# Mutating a minibinder against the ATP synthase epsilon chain

The target is the ATP synthase epsilon chain of Desulfomonile tiedjei.

Target sequence: MSDKKFKVQVVTPSGVVLDREVEEIIAPGIMGEFGVLIGHTPMLTFIKPGIFSYLENDKFFKFAVGSGFCEVLKDAVSILVDAAAKAEDIDINEAKAELQALEQQLAQIDPAADPVALKAVSDKVKLAQVKVGLAS

Starting binder sequence: DSIKYVNLFIDFDGNVVLEIFLRSGEWIYIDDEDDGEEQLSKLSSRRILRELYRVLKRLLREVEEEDIPPAIKRQYKRLIRKVLRKVERMLR

The two are predicted to dock like this:
Amino acid sequence: MSDKKFKVQVVTPSGVVLDREVEEIIAPGIMGEFGVLIGHTPMLTFIKPGIFSYLENDKFFKFAVGSGFCEVLKDAVSILVDAAAKAEDIDINEAKAELQALEQQLAQIDPAADPVALKAVSDKVKLAQVKVGLAS
Amino acid sequence: DSIKYVNLFIDFDGNVVLEIFLRSGEWIYIDDEDDGEEQLSKLSSRRILRELYRVLKRLLREVEEEDIPPAIKRQYKRLIRKVLRKVERMLR
Repeated sequence: MSDKKFKVQVVTPSGVVLDREVEEIIAPGIMGEFGVLIGHTPMLTFIKPGIFSYLENDKFFKFAVGSGFCEVLKDAVSILVDAAAKAEDIDINEAKAELQALEQQLAQIDPAADPVALKAVSDKVKLAQVKVGLAS
Repeated sequence: DSIKYVNLFIDFDGNVVLEIFLRSGEWIYIDDEDDGEEQLSKLSSRRILRELYRVLKRLLREVEEEDIPPAIKRQYKRLIRKVLRKVERMLR
């Protein structure tokens, strides 16, 4: 195995959706994308809805991911998110329909009355937008 | 050389850390326990320091807007502000 590879898992409430040895990941942090390579210092950081990518055999593979955490250990990375979808598994028409429905939900939420619901639906809108972008 | 990205994270000792990754492949880490002077001196030019200043100002706004635990948000903001003050002094 290459000295440049490390283990990566992507985990959702429904189970492990990725378990591979990879050369690099790129994940959506608070400030936008950040990267992890072999030898990265251990860390725990937040994930917001966006694109998760990994490099394997000179090719990047992509997931749409929701909110969660990235945990980096010596030779392993865990991406713990509330949702994940492989780019190749996204149906564009389904993603667009989902986005429209979520936008309607968002418009019906009074921000002052239910800020928790506003945040939850807003994060789902962001994830749906990512899915539409990846499927396009 | 330029800044590829920045990140805020918590190490396994509970320290808040600012991570700066340069396009040259260099990693710079600044945490709550130091003033960052040694780490920032590795930035070789005023151009990179000005870029870092702008990135940190944007990061401060992004952290303020994010829904993260208030105690962590305060720690992130304190670290960003500390580094900003140091960068400002270096640019004078």

All structures and effects on binding described here are a prediction model's estimates, not measurements.

## 1. Y5->V/F12->K

Y5->V/F12->K is predicted to impair binding severely. In the starting binder, Y5 on the first strand lies against target F34 and G35 and hydrogen-bonds to the G35 backbone, while F12 in the following loop covers target P42, M43, E71 and L73. The mutant cannot be placed reliably, perhaps because both aromatic rings go at once.

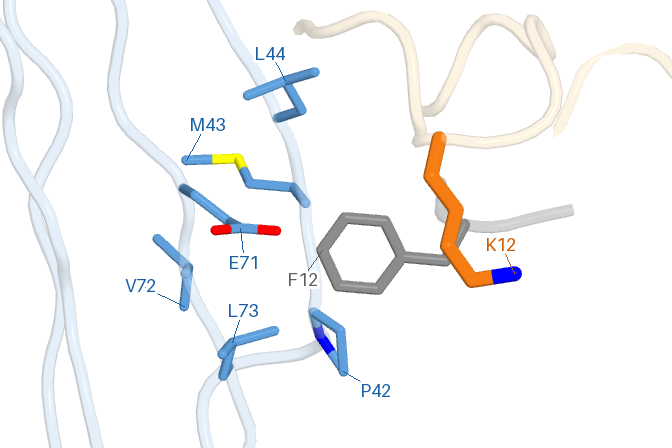
F12->K near target P42, M43, E71 and L73, with the old side chain gray, the new one orange and target residues blue. Dashes in these pictures mark polar contacts in a single prediction; the text follows the consensus of the predictions, so the two can differ.

## 2. N7->Q/F12->R

Binding is predicted to be impaired by N7->Q/F12->R. Binder N7 rests against target F34, and glutamine pushes its amide one carbon farther out, while arginine replaces the ring beside target P42 and M43 with a flexible, charged chain. No dependable complex emerges, and either mutation could be responsible.

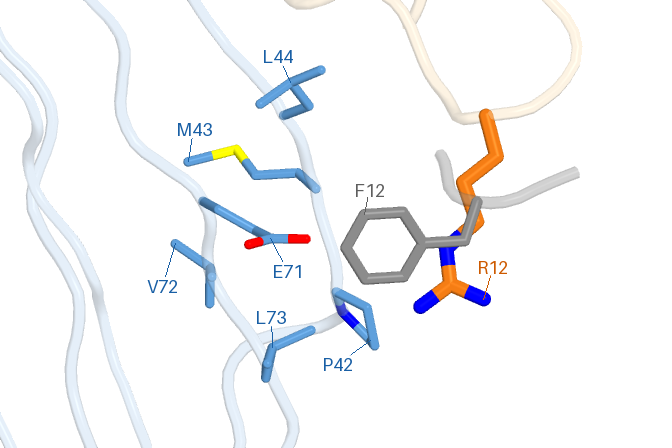
F12->R beside target P42, M43, E71 and L73.

## 3. F9->V/I68->L

F9->V/I68->L is also predicted to impair binding. Binder F9 spans target T41, M43 and T45, and I68, in a loop, meets target F46. Both replacements remain hydrophobic but change shape. The mutant's position on the target is uncertain, so contacts cannot explain the result.

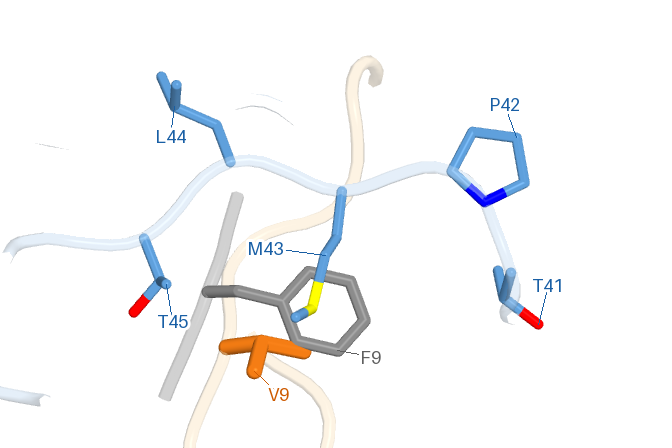
F9->V with target residues T41 through T45.

## 4. L8->Y/Y29->M

For L8->Y/Y29->M, the prediction is a large impairment of binding. Binder L8 makes a backbone hydrogen bond to target T45, and Y29 on the third strand contacts target T41. The mutant has no trustworthy placement. A bulky tyrosine might crowd the first strand, although its effect cannot be separated from that of losing Y29.

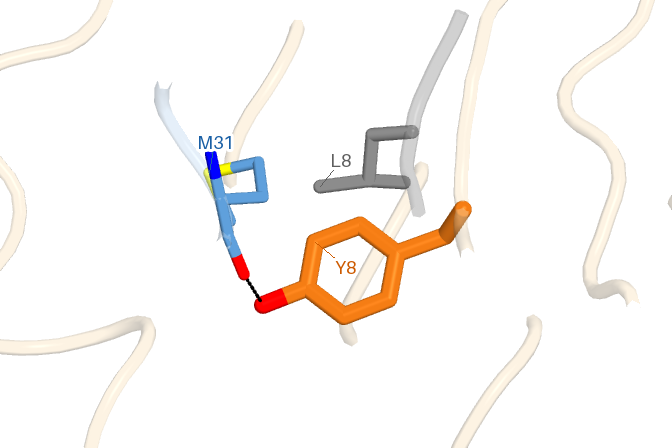
L8->Y next to target M31.

## 5. F12->E/V55->W

F12->E/V55->W is predicted to improve binding. Binder E12 keeps only target P42 from the phenylalanine's former contacts. On the second helix, V55 hardly reached target M31, whereas W55 lies against it. Binder E62 also gains contact with M31, and V6 loses it.

A broad indole suits methionine's flexible, nonpolar side chain, which may explain the gain, though neither mutation is tested alone. This mutant becomes the parent sequence.

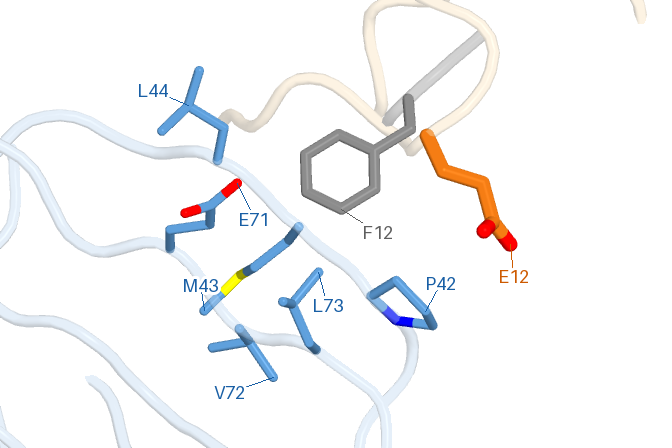
F12->E beside target P42, M43, E71 and L73.

## 6. I10->M/Y29->H

I10->M/Y29->H is predicted to impair binding greatly. The parent's I10 forms a backbone-to-backbone hydrogen bond with target L44, as paired strands do. Methionine lacks isoleucine's strand-favoring beta branch, and histidine offers target T41 a smaller, more polar ring. Either could matter, but the modelled complex is too uncertain to tell.

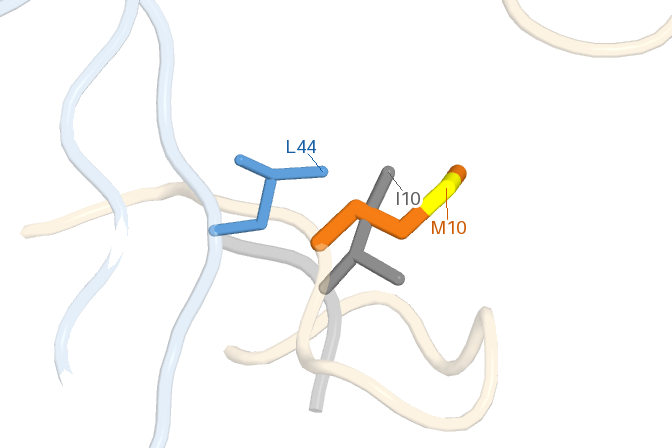
I10->M near target L44, with the mutant overlaid on the parent's pose.

## 7. E12->R/W55->K/E62->V

E12->R/W55->K/E62->V is predicted to leave binding essentially unchanged. Binder R12 loses steady contact with the target, and K55 only grazes target M31. Binder V62 gives up the glutamate's M31 contact and salt bridge to target K48, but meets target I30, while binder V6 returns to M31.

The new hydrophobic contacts may offset the losses. Position 12 can evidently accept either charge, at least in this combination. The parent sequence is retained.

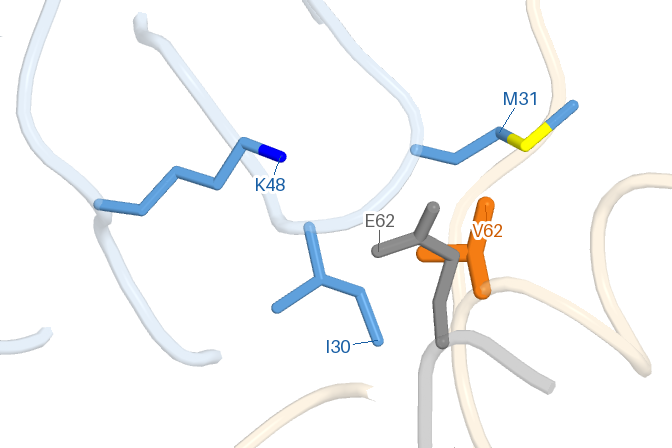
E62->V among target I30, M31 and K48.

## 8. N7->Y/L8->M

The mutant N7->Y/L8->M is predicted to impair binding. Binder Y7 keeps the asparagine's F34 contact and T45 hydrogen bond on the target, and adds G29, M31, G32, M43, T45 packing and a hydrogen bond to the I30 backbone. Binder M8, however, loses the backbone bond to target T45 and only brushes M31.

The binder shifts. Its F21 and W27 reach target L37 and its K4 pairs with target E24, but I10 loses its backbone bond to target L44, and W55 and R58 leave target M31. The added contacts apparently cannot compensate for the broken strand pairing.

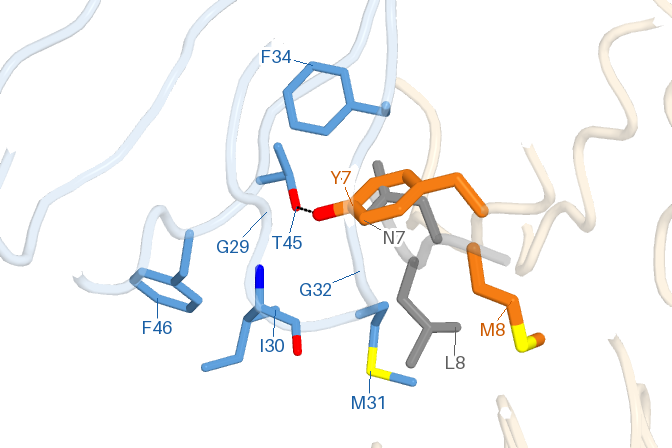
N7->Y/L8->M near target I30, M31, F34 and T45.

## 9. Y5->W/F9->A/W27->Y

An improvement in binding is predicted for Y5->W/F9->A/W27->Y. Binder W5 trades the tyrosine's hydrogen bond to target G35 for a wider contact across E33, F34 and G35. Binder A9 retains target M43 and T45 but releases T41, and Y27 has much less contact with target H40 than the tryptophan had. Binder E19 gains target M43, while E66 loses a salt bridge to target K119.

Glycine leaves backbone exposed for a flat ring to cover, and alanine may make room for E19, but the credit cannot be divided. All three mutations enter the parent sequence.

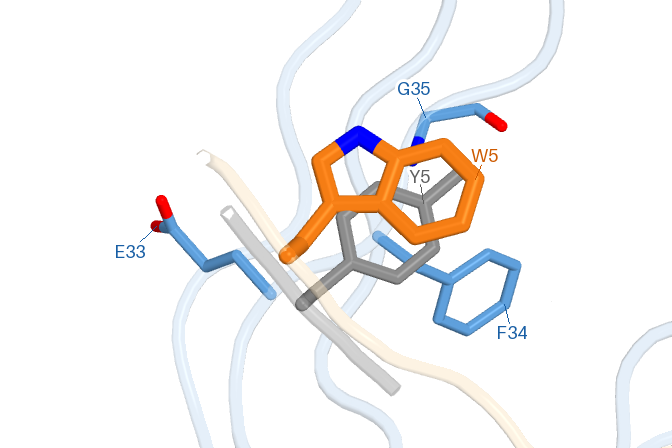
Y5->W against target E33, F34 and G35.

## 10. R23->K/Y29->L

R23->K/Y29->L is predicted to have no appreciable effect on binding. Binder loop position 23 stays positive and has no lasting target contact with either residue. Leucine at 29 keeps only a glancing contact with target T41, so the tyrosine's contact there seems dispensable. The parent sequence stays.

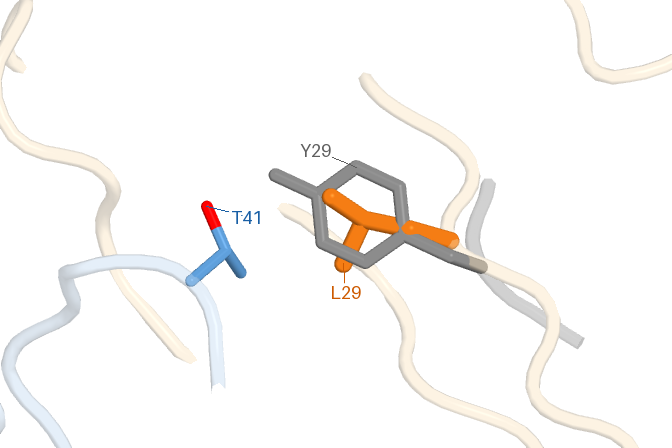
Y29->L beside target T41.

## 11. I10->M/E62->S

I10->M/E62->S is predicted to impair binding. Binder M10 preserves the backbone bond to target L44. The short S62 scarcely reaches target I30 and M31, losing the glutamate's M31 contact and K48 salt bridge without the firm I30 contact valine made in mutant 7. That could explain the decline, but I10->M also appears in mutant 6 and may carry its own cost.

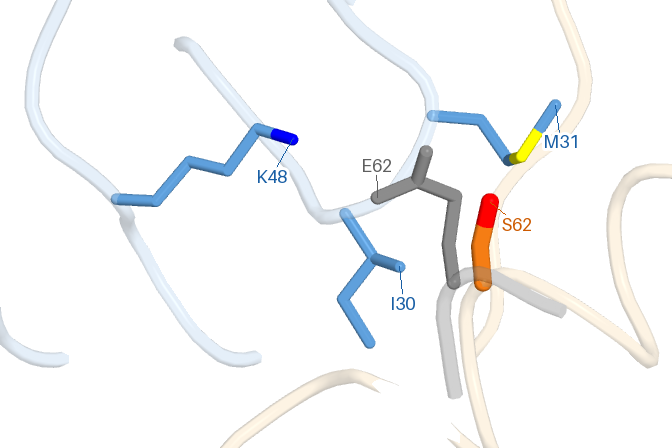
E62->S among target I30, M31 and K48.

## 12. W5->F/E66->Q/Y76->S

Binding is predicted to be strongly impaired by W5->F/E66->Q/Y76->S. Phenylalanine shrinks the ring covering target E33 through G35. Glutamine removes the charge from binder E66, which contacts target I30 and forms a salt bridge with K48. Serine removes a third-helix ring that lightly touches target I30 and F46. The mutant finds no reliable position, possibly because several parts of the interface weaken together.

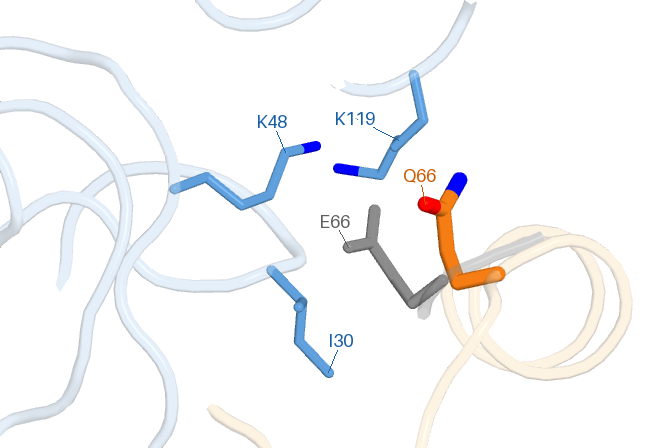
E66->Q near target I30, K48 and K119, with the mutant overlaid on the parent's pose.

## 13. V6->M/L59->G

V6->M/L59->G is predicted to improve binding. Binder M6 settles against target M31, which valine only skimmed, while G59 gives up most of the leucine's contact with that residue. Binder L8 also gains M31 as W55 and E62 lose it. In the binder's loop, I68 gains target I30, D67 gains K119, and E66 loses its K48 salt bridge.

Contact with M31 thus passes from the helix to the first strand. Glycine usually destabilizes helices, but here it may clear space for the longer methionine, so the two mutations could depend on each other. Both are carried into the parent sequence.

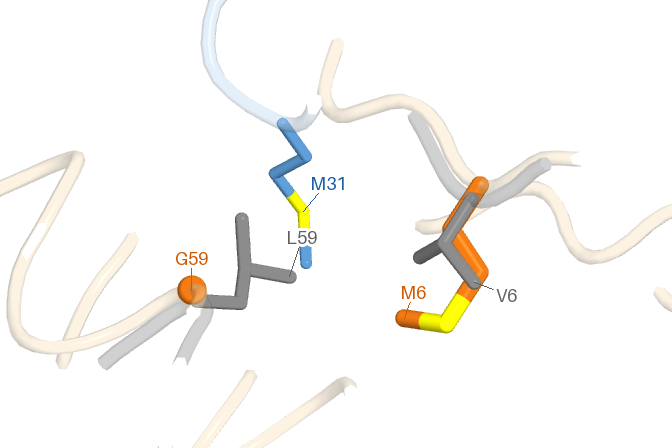
V6->M/L59->G around target M31.

## 14. E19->Y/V63->W

For E19->Y/V63->W, binding is predicted to be heavily impaired. Binder Y19 on the second strand keeps target M43 but exchanges the glutamate's hydrogen bond to H40 for one to T41, and binder Y29 loses T41. Binder W63 contacts target I30 and M31, where valine just grazed I30. Losing the H40 bond or crowding the M31 region may outweigh the added surface.

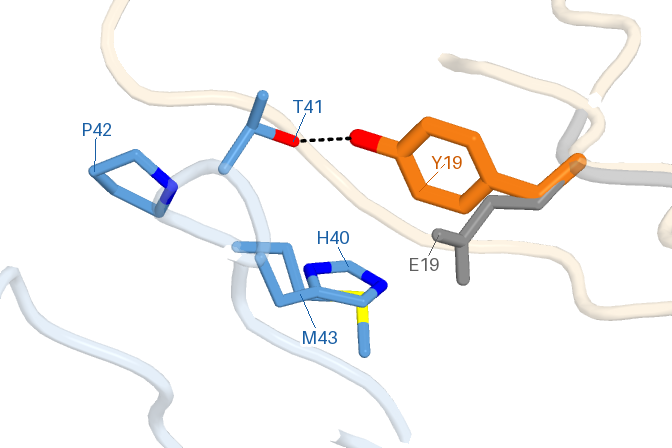
E19->Y with target H40, T41, P42 and M43.

## 15. E12->R/Y76->I

E12->R/Y76->I is predicted to impair binding. Binder R12 contacts target P42 just as the glutamate does. Binder Y76 now lies against target I30 and F46, and the shorter isoleucine holds neither. Since R12 was tolerated in mutant 7, losing this ring is the likelier cause.

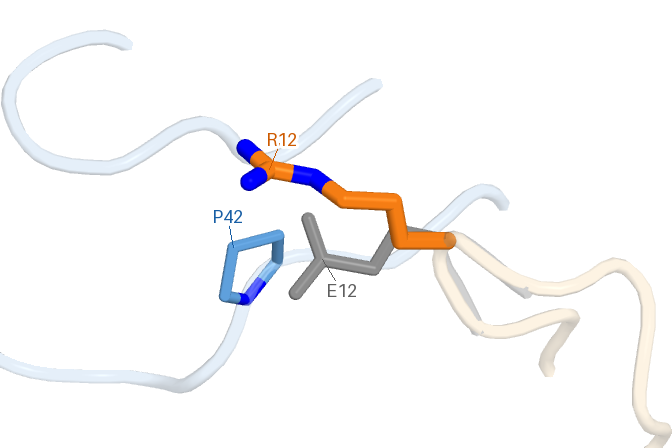
E12->R beside target P42.

## 16. L18->Y/D67->Y

L18->Y/D67->Y is predicted to impair binding by a wide margin. Binder Y18 presses against target M31, which leucine hardly reached, and Y67 keeps contact with target K119 but lacks the aspartate's complementary charge. Binder M6 loses target M31, A9 loses T45, and E19 loses M43. The ring at 18 may displace M6 and disturb the neighboring contacts, though the charge loss could also contribute.

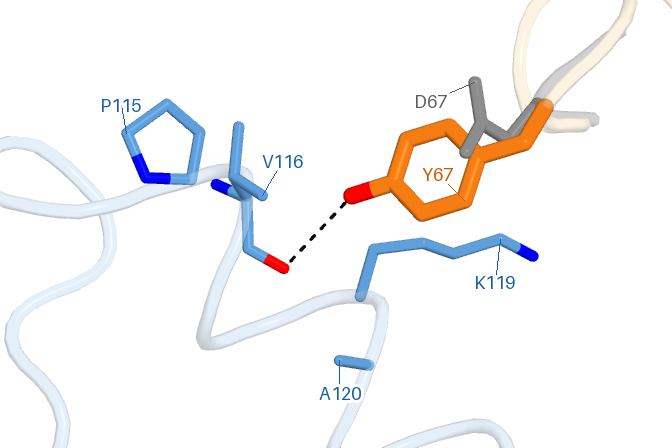
D67->Y near target P115, V116, K119 and A120.

## The resulting design

The best design is mutant 13, which carries Y5->W/V6->M/F9->A/F12->E/W27->Y/V55->W/L59->G relative to the start. It is predicted to bind far better than the starting binder, with a confidently modelled interface.

Final binder sequence: DSIKWMNLAIDEDGNVVLEIFLRSGEYIYIDDEDDGEEQLSKLSSRRILRELYRWLKRGLREVEEEDIPPAIKRQYKRLIRKVLRKVERMLR

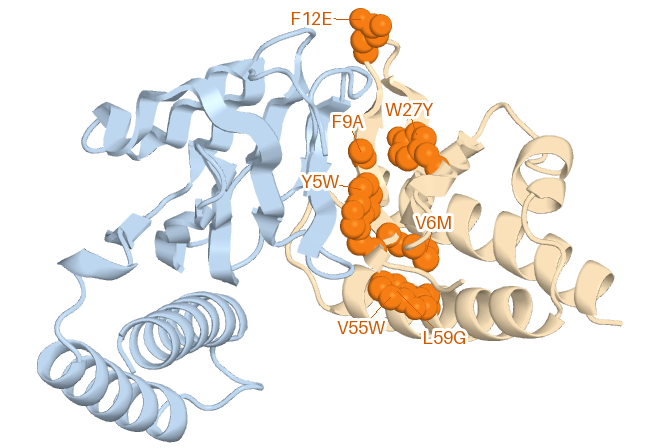
The final complex, with the target pale blue, the binder pale orange and side chains that differ from the start as orange spheres.

## What this target wants from a binder

The predictions favor a binder strand paired with the target's, with backbone hydrogen bonds from binder L8 to target T45 and from I10 to L44. Along that strand, they favor a broad aromatic at 5 over target F34 and G35, a small polar N7 bonding to T45, and nonpolar M6 and L8 against M31. Alanine suffices at 9. Nearby, binder E19 supplies a hydrogen bond to target H40, while positions 12 and 29 tolerate some variation.

A second hydrophobic patch, target I30 and F46, is covered by binder I68, P69, I72 and Y76, and a ring appears preferable at 76. Acidic binder residues E66 and D67 sit by target K119, with E66 forming a salt bridge.

The predictions disfavor shifting the paired strand, shrinking position 76, and adding large rings at 8, 18 or 63 around target M31 once it is already covered. Because every mutant combines mutations, these preferences for single positions remain inferences.